# Side-chain replacements in a nanobody against a DUF402 protein

The target is a DUF402 domain-containing protein from Bacillota.

Target sequence: MNVDYIDFKTVSLTSKLDTSIGAELQLTQTGKVSVKLPEEWSGFAFLYLNIVIHDPEDKYFVFDITTETVIKLPDDVKEFSEEAMNAGMEIAQDKTFEAIRGISVAMGINELDLSGK

Starting nanobody, numbered sequentially rather than by an antibody scheme: DVQLVESGGGLVQAGGSLRLSCAASGFTGDFYISYWGRQAPGKGREWVSGIYVRTGYTAYASSVKGRFTISRDNAKNTLYLQMNNLKPEDTALYYCAKAVVTPDGTYYYWGQGTQVTVSS

All structures here are computer models, and every binding effect is predicted from them rather than measured.

## Step 1: Thr106Ser

Suppose you are deciding whether to order the Thr106Ser variant. Is it predicted to bind better or worse than the starting nanobody?

Result: Better; predicted binding improves. Neither threonine nor the smaller serine at this CDR3 position keeps a stable contact with the target, so the contacts do not explain the gain. The variant becomes the running best.

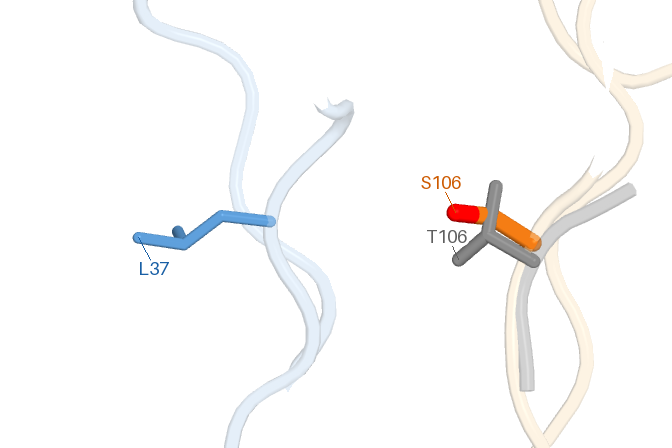
Thr106Ser with target Leu37, showing the old side chain in gray, the new one in orange and the target in blue. Each close-up shows one of several predicted models, with close polar atoms joined by dashes; the text counts only contacts that most of the models share.

## Step 2: Tyr57Asp + Tyr108Phe

Which direction does predicted binding move with Tyr57Asp + Tyr108Phe?

Result: Sharply downward, and the running best stands. In CDR2, Tyr57 hydrogen-bonds to target Asp4 and lies against Asp4, Ile6, Phe44 and Lys72. Aspartate reaches only Ile6. In CDR3, Phe108 still rests on target Pro38 and Glu39 but loses the tyrosine's hydrogen bond to the Glu39 backbone. A short acid probably covers the partly hydrophobic patch under position 57 poorly, although either replacement could contribute.

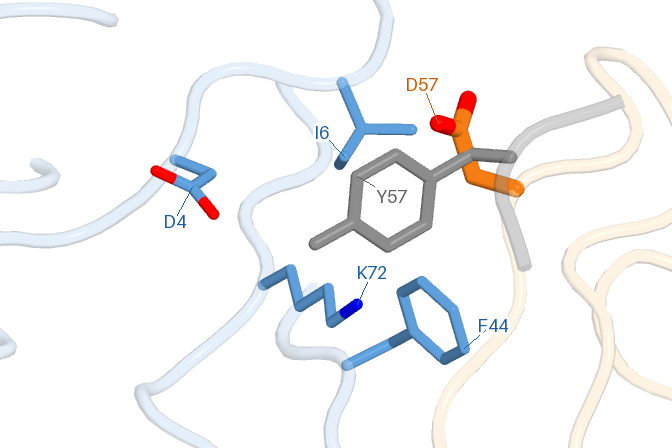
Tyr57Asp with target Asp4, Ile6, Phe44 and Lys72.

## Step 3: Tyr32Lys + Tyr57His

Does Tyr32Lys + Tyr57His raise, lower or preserve modelled binding?

Result: It roughly preserves it, and the pair is not kept. In CDR1, Tyr32 hydrogen-bonds to target Lys9 and Glu68. Lysine forms a salt bridge with Glu68 but brings its positive charge close to Lys9. His57 stays on target Ile6 and Phe44 while giving up Asp4 and Lys72. A flat ring may be enough at position 57, or the two replacements may offset each other.

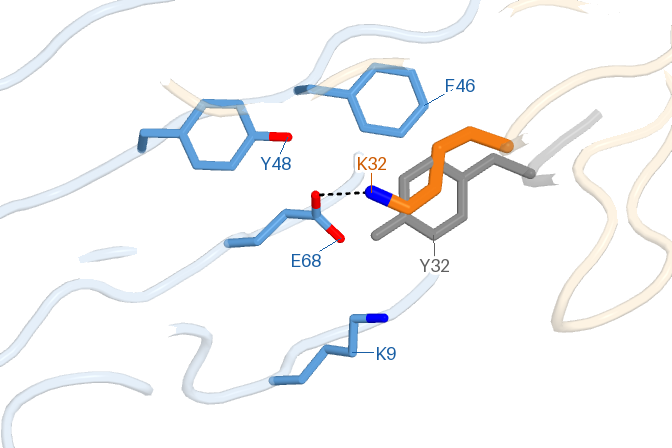
Tyr32Lys with target Lys9, Phe46, Tyr48 and Glu68.

## Step 4: Val100Leu + Ser106Thr

How is the Val100Leu + Ser106Thr variant expected to bind compared with the running best?

Result: It is expected to bind more weakly and is set aside. In CDR3, position 100 has no lasting target contact as valine or leucine, and the restored Thr106 only grazes target Leu37 and Pro38. The contacts offer little explanation. Undoing step 1 plausibly contributes, which leaves the effect of leucine unknown.

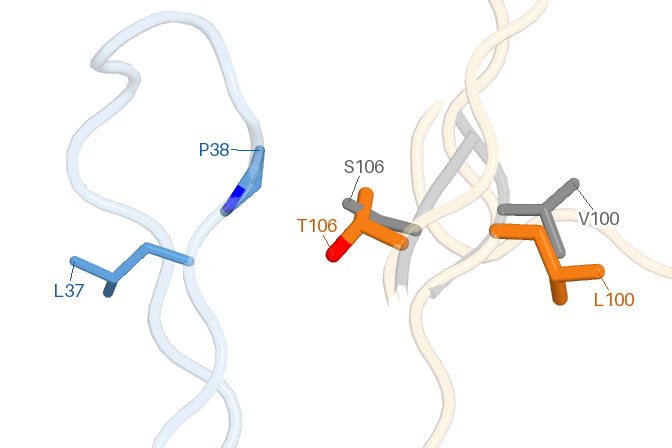
Val100Leu + Ser106Thr with target Leu37 and Pro38.

## Step 5: Tyr52His + Val101Leu

Does Tyr52His + Val101Leu help or hurt?

Result: It hurts predicted binding, so neither replacement stays. Tyr52 in CDR2 spreads over target Ile6, Asp7, Phe44, Phe46 and Val70 and hydrogen-bonds to Asp7. The smaller histidine loses that bond and both phenylalanines. In CDR3, Leu101 retains valine's contacts with target Lys36 and Phe46, adding Pro38 and a backbone hydrogen bond to Tyr48. The losses at position 52 look the likelier cause, though the pair does not isolate them.

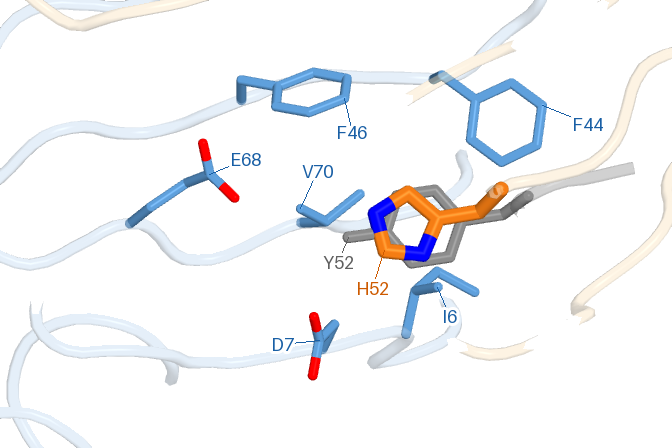
Tyr52His with target Ile6, Asp7, Phe44, Phe46 and Val70.

## Step 6: Pro103Glu + Tyr108Asp

You are considering ordering Pro103Glu + Tyr108Asp. Should you expect better or worse binding than from the running best?

Result: Better; computed binding improves, and both CDR3 replacements are carried forward. Glu103 leans on target Tyr48 as proline does. Asp108 gives up target Pro38, keeps the hydrogen bond to the Glu39 backbone and adds one from its own backbone to Glu39, despite their like charges. Binder Ala99 and Ser106 now meet Pro38, while binder Tyr35 and Arg54 lose hydrogen bonds. The loop may settle more comfortably without the bulky ring, but this step alone cannot assign the credit.

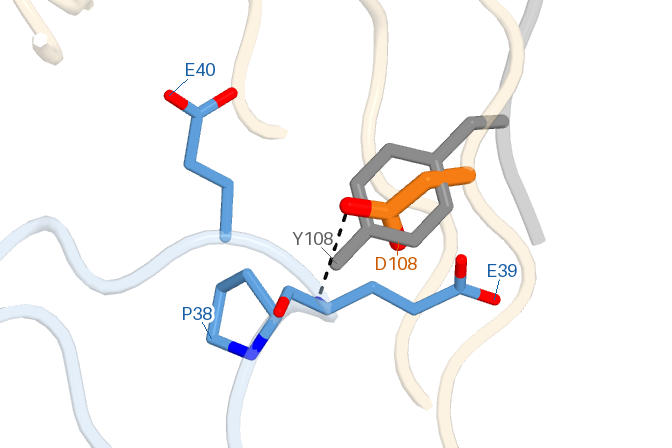
Tyr108Asp with target Pro38, Glu39 and Glu40.

## Step 7: Ala59Leu

Which way does Ala59Leu move computed binding?

Result: Downward, so alanine stays. Both side chains at this CDR2 position touch target Phe44 and Lys72, and leucine finds no new partner. Elsewhere, binder Tyr95 loses its hydrogen bond to target Glu40, while Ala99 and Val101 part from target Pro38 and Lys36, respectively. The extra bulk probably shifts how the whole nanobody sits.

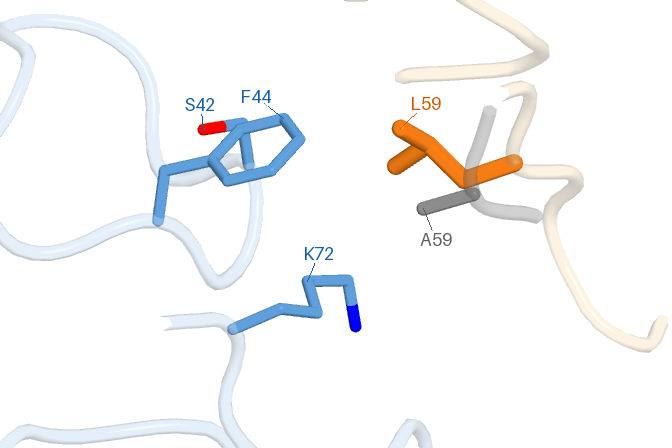
Ala59Leu with target Ser42, Phe44 and Lys72.

## Step 8: Phe31His + Thr102Asn

Is predicted binding raised, lowered or preserved by Phe31His + Thr102Asn?

Result: It is essentially preserved, and the running best is unchanged. Histidine in CDR1 lies against target Lys9 just as phenylalanine does. Position 102 in CDR3 only brushes target Lys36 and Tyr48 with either small polar side chain. Binder Asp108 loses its backbone hydrogen bond to target Glu39, with no evident net cost.

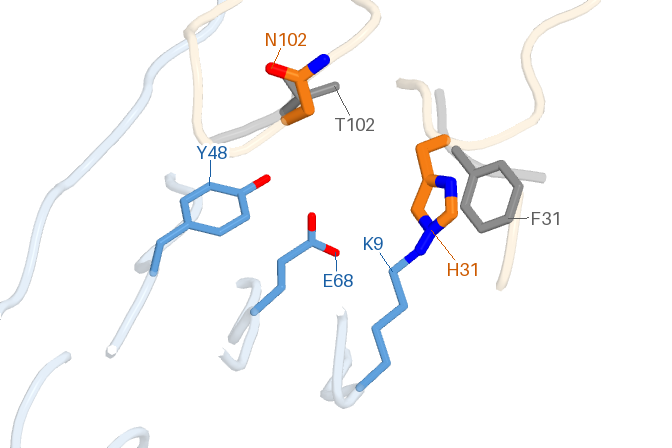
Phe31His + Thr102Asn with target Lys9, Tyr48 and Glu68.

## Step 9: Tyr52Arg + Tyr107Val

How does modelled binding of Tyr52Arg + Tyr107Val compare with that of the running best?

Result: It is far weaker in the model, and the pair is dropped. Arg52 forms salt bridges with target Asp7 and Glu68 and still touches Ile6, but loses the tyrosine's packing against Phe46 and Val70. Position 107 in CDR3 hardly meets target Glu39 before or after, which points toward position 52. Charge pairing apparently cannot make up for a ring covering these hydrophobic strand residues.

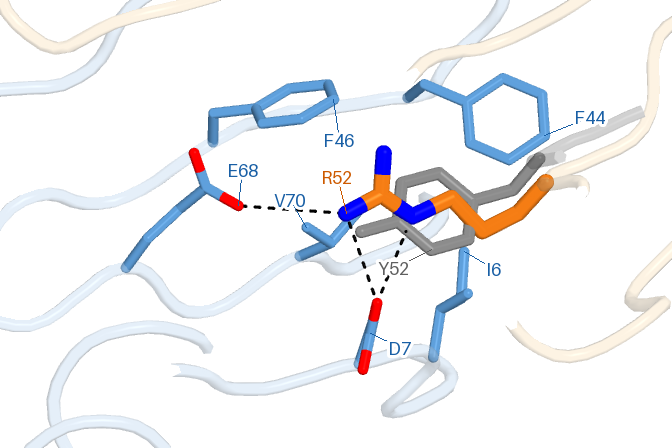
Tyr52Arg with target Ile6, Asp7, Phe46, Glu68 and Val70.

## Step 10: Phe31His + Ser34Ile

Does Phe31His + Ser34Ile help or hurt?

Result: It helps predicted binding, and both replacements join the running best. His31 keeps the contact with target Lys9 and adds a hydrogen bond to Glu68, which a phenylalanine ring cannot make. Position 34, also in CDR1, has no persistent target contact as serine or isoleucine, but its neighbour Tyr35 regains a hydrogen bond to target Glu40. Since Phe31His brings no net gain with a different partner in step 8, Ile34 may help indirectly by positioning the loop. Neither is tested alone.

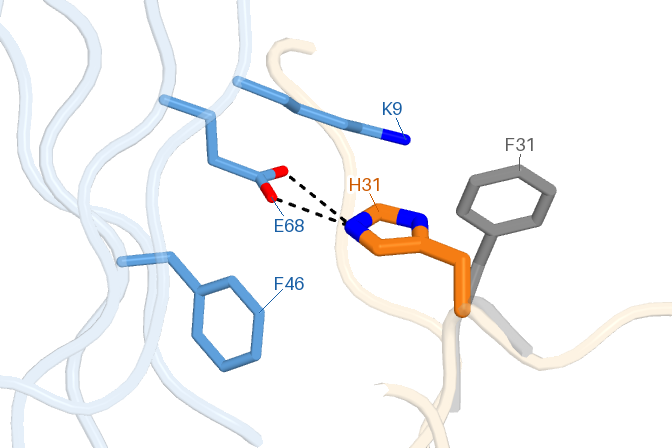
Phe31His with target Lys9, Phe46 and Glu68.

## Step 11: His31Asp + Thr55Arg

If you order His31Asp + Thr55Arg, should you expect it to bind better or worse than the running best?

Result: Neither; predicted binding is about the same, and the pair is not adopted. Asp31 trades histidine's hydrogen bond to target Glu68 for a salt bridge with Lys9, but sits near the negative charges of Asp7 and Glu68. In CDR2, Thr55 simply touches target Asp7, whereas arginine adds a salt bridge to it and reaches Ile6. Repulsion and the cost of stripping water from charges may cancel the new attractions.

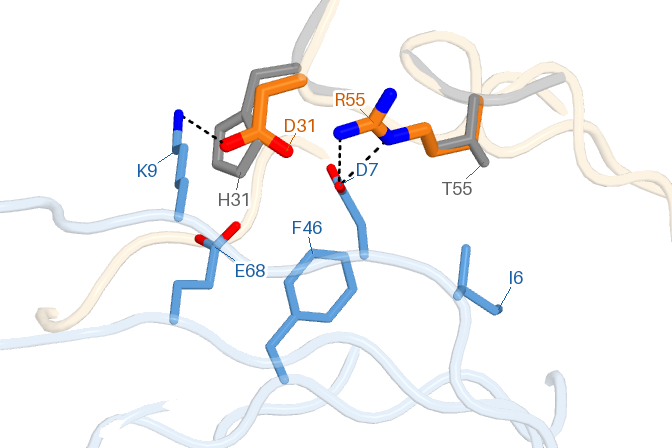
His31Asp + Thr55Arg with target Ile6, Asp7, Lys9 and Glu68.

## Step 12: Tyr57Arg + Ala59Asp

In which direction does Tyr57Arg + Ala59Asp shift modelled binding?

Result: Downward, leaving the running best in place. Arg57 pairs with target Asp4 and keeps Ile6 and Phe44, but loses Lys72. Asp59 pairs with target Lys72, yet loses alanine's contact with Phe44 and approaches the like-charged Asp75. The new salt bridges seem a poor exchange for the original packing, though the two replacements cannot be judged separately.

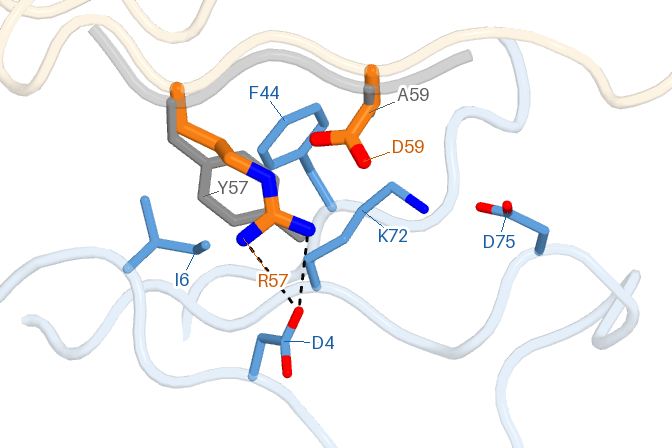
Tyr57Arg + Ala59Asp with target Asp4, Ile6, Phe44, Lys72 and Asp75.

## Step 13: Tyr52Ile

Does Tyr52Ile raise, lower or preserve computed binding?

Result: It lowers it, and tyrosine stays. Isoleucine touches only target Phe44, giving up Ile6, Phe46, Val70 and the hydrogen bond to Asp7. Nearby, binder Tyr57 and Ala59 also lose some packing. This single replacement shows that a hydrophobic side chain is not sufficient here. Together with steps 5 and 9, it suggests that the site favors tyrosine's long, flat ring and polar tip.

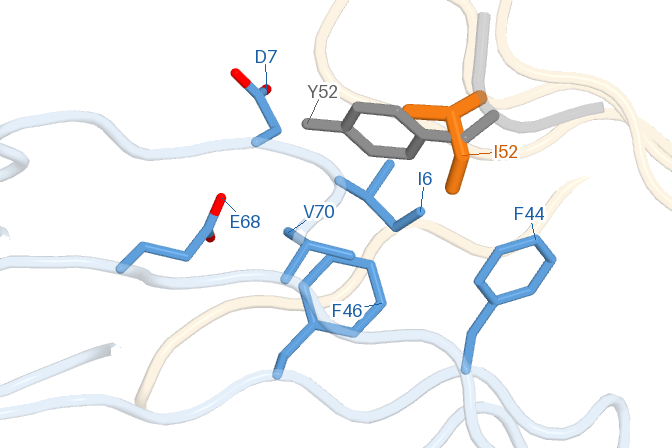
Tyr52Ile with target Ile6, Asp7, Phe44, Phe46 and Val70.

## Step 14: Glu103Ile

How is the Glu103Ile variant predicted to bind relative to the running best?

Result: It is predicted to bind much as the running best does, so Glu103 remains. Glutamate and isoleucine both rest against target Tyr48. Exchanging an acid for a branched hydrocarbon changes little, which suggests that this CDR3 contact does not depend on charge.

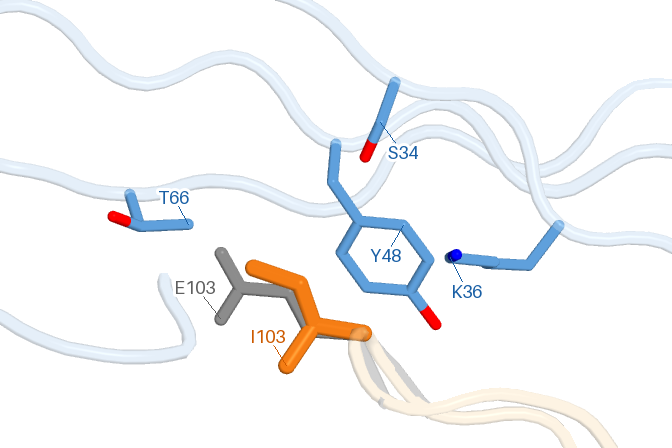
Glu103Ile with target Ser34, Lys36, Tyr48 and Thr66.

## Step 15: Tyr57Val + Val101Ile

Does Tyr57Val + Val101Ile help or hurt?

Result: It hurts modelled binding and is discarded. Val57 holds on to target Ile6 and Phe44 but no longer reaches Asp4 or Lys72. Ile101 reproduces valine's contacts with target Lys36, Pro38 and Phe46, along with the backbone hydrogen bond to Tyr48. Binder Tyr35 loses its bond to target Glu40, and binder Trp47 leaves target Phe44. The missing ring at position 57 is the likelier cause, although added bulk at 101 may matter too.

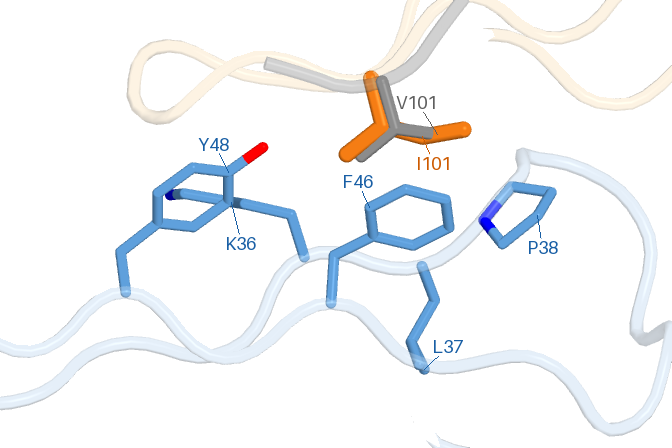
Val101Ile with target Lys36, Pro38, Phe46 and Tyr48.

## Step 16: Tyr57Lys + Ser106Tyr

You are weighing an order for Tyr57Lys + Ser106Tyr. Is it expected to bind better or worse than the running best?

Result: Much worse; predicted binding drops steeply, and neither replacement is kept. Lys57 forms a salt bridge with target Asp4 and, like tyrosine, touches Ile6, Phe44 and Lys72. Tyr106 exchanges serine's contact with target Pro38 for packing and a hydrogen bond with Glu39. Binder Tyr35 and Trp47 come away from target Glu40 and Phe44, respectively. A flexible chain may substitute poorly for the ring at 57, or a large residue at 106 may displace CDR3.

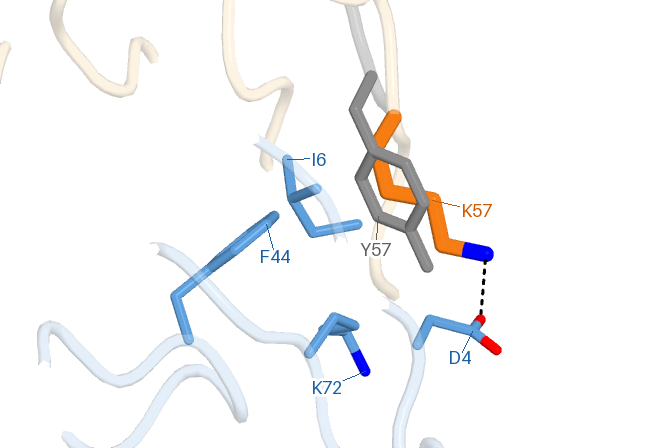
Tyr57Lys with target Asp4, Ile6, Phe44 and Lys72.

## Step 17: Glu103Pro

Where does predicted binding move with Glu103Pro?

Result: Nowhere; it stays about flat, and the running best keeps glutamate. The original proline meets target Tyr48 just as glutamate does. Because this reverses half of step 6 without a clear cost, Tyr108Asp probably accounts for that gain, although CDR1 has changed in between.

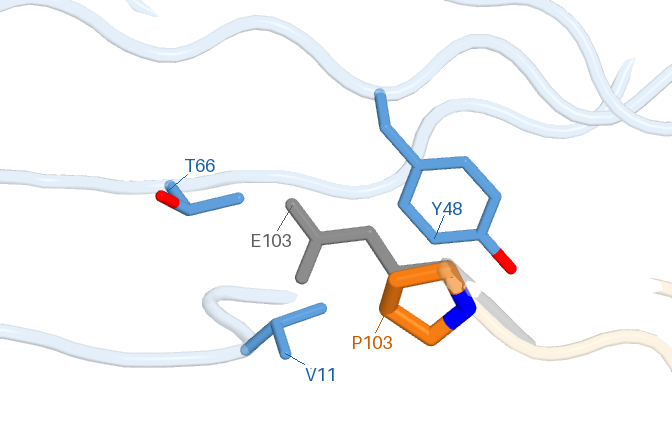
Glu103Pro with target Val11, Tyr48 and Thr66.

## Step 18: Arg54His

Does Arg54His raise, lower or preserve expected binding?

Result: It more or less preserves it, and Arg54 is retained. This CDR2 arginine forms a salt bridge with target Asp7, which histidine only skims. Binder His31 also loses its hydrogen bond to target Glu68. Neither interaction appears essential, perhaps because water can satisfy these polar groups nearly as well.

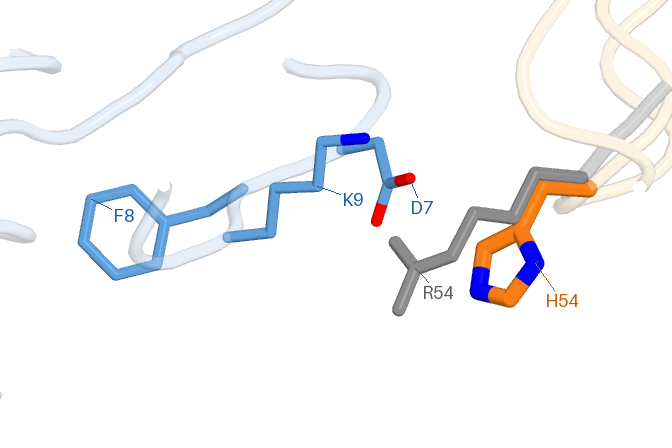
Arg54His with target Asp7, Phe8 and Lys9.

## What this target wants from a binder

The best design overall comes from step 10. It carries Phe31His + Ser34Ile + Pro103Glu + Thr106Ser + Tyr108Asp, has a confidently modelled interface and is predicted to bind far better than the starting nanobody.

Final sequence: DVQLVESGGGLVQAGGSLRLSCAASGFTGDHYIIYWGRQAPGKGREWVSGIYVRTGYTAYASSVKGRFTISRDNAKNTLYLQMNNLKPEDTALYYCAKAVVTEDGSYDYWGQGTQVTVSS

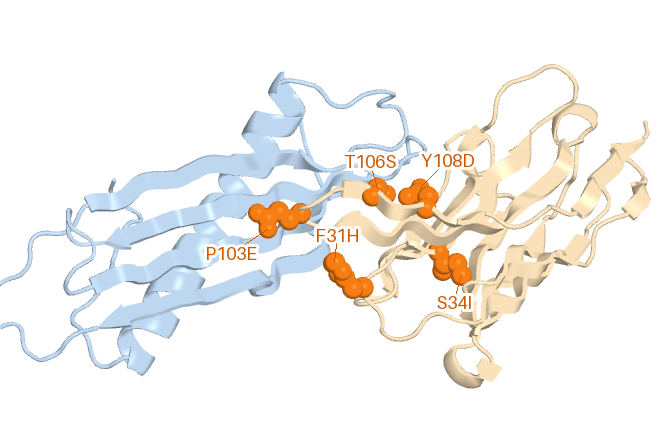
The whole final complex, with the target in pale blue, the binder in pale orange and the side chains that differ from the start as orange spheres.

The predictions favor aromatic cover for the target's hydrophobic strand residues Ile6, Phe44, Phe46 and Val70. Binder Tyr52 and Tyr57 supply it while hydrogen-bonding to target Asp7 and Asp4, respectively. The case for Tyr52 is more direct, since position 57 changes only in pairs, and of those only the histidine pair holds level. Nearby, position 59 does better as a small alanine. Binder Ile33, Trp47 and Val101 extend the nonpolar contact, and Tyr35 and Tyr95 hydrogen-bond to target Glu40.

Beside the target's Pro38 and Glu39 loop, the predictions favor small polar residues: serine at binder position 106 and probably aspartate at 108. In CDR1 they favor His31 and Ile34 together. Position 103 accepts proline, glutamate or isoleucine, and position 54 accepts arginine or histidine.

The models argue against adding bulk at position 59 and against replacing either CDR2 tyrosine with an aliphatic or charged side chain, even one that offers a new salt bridge.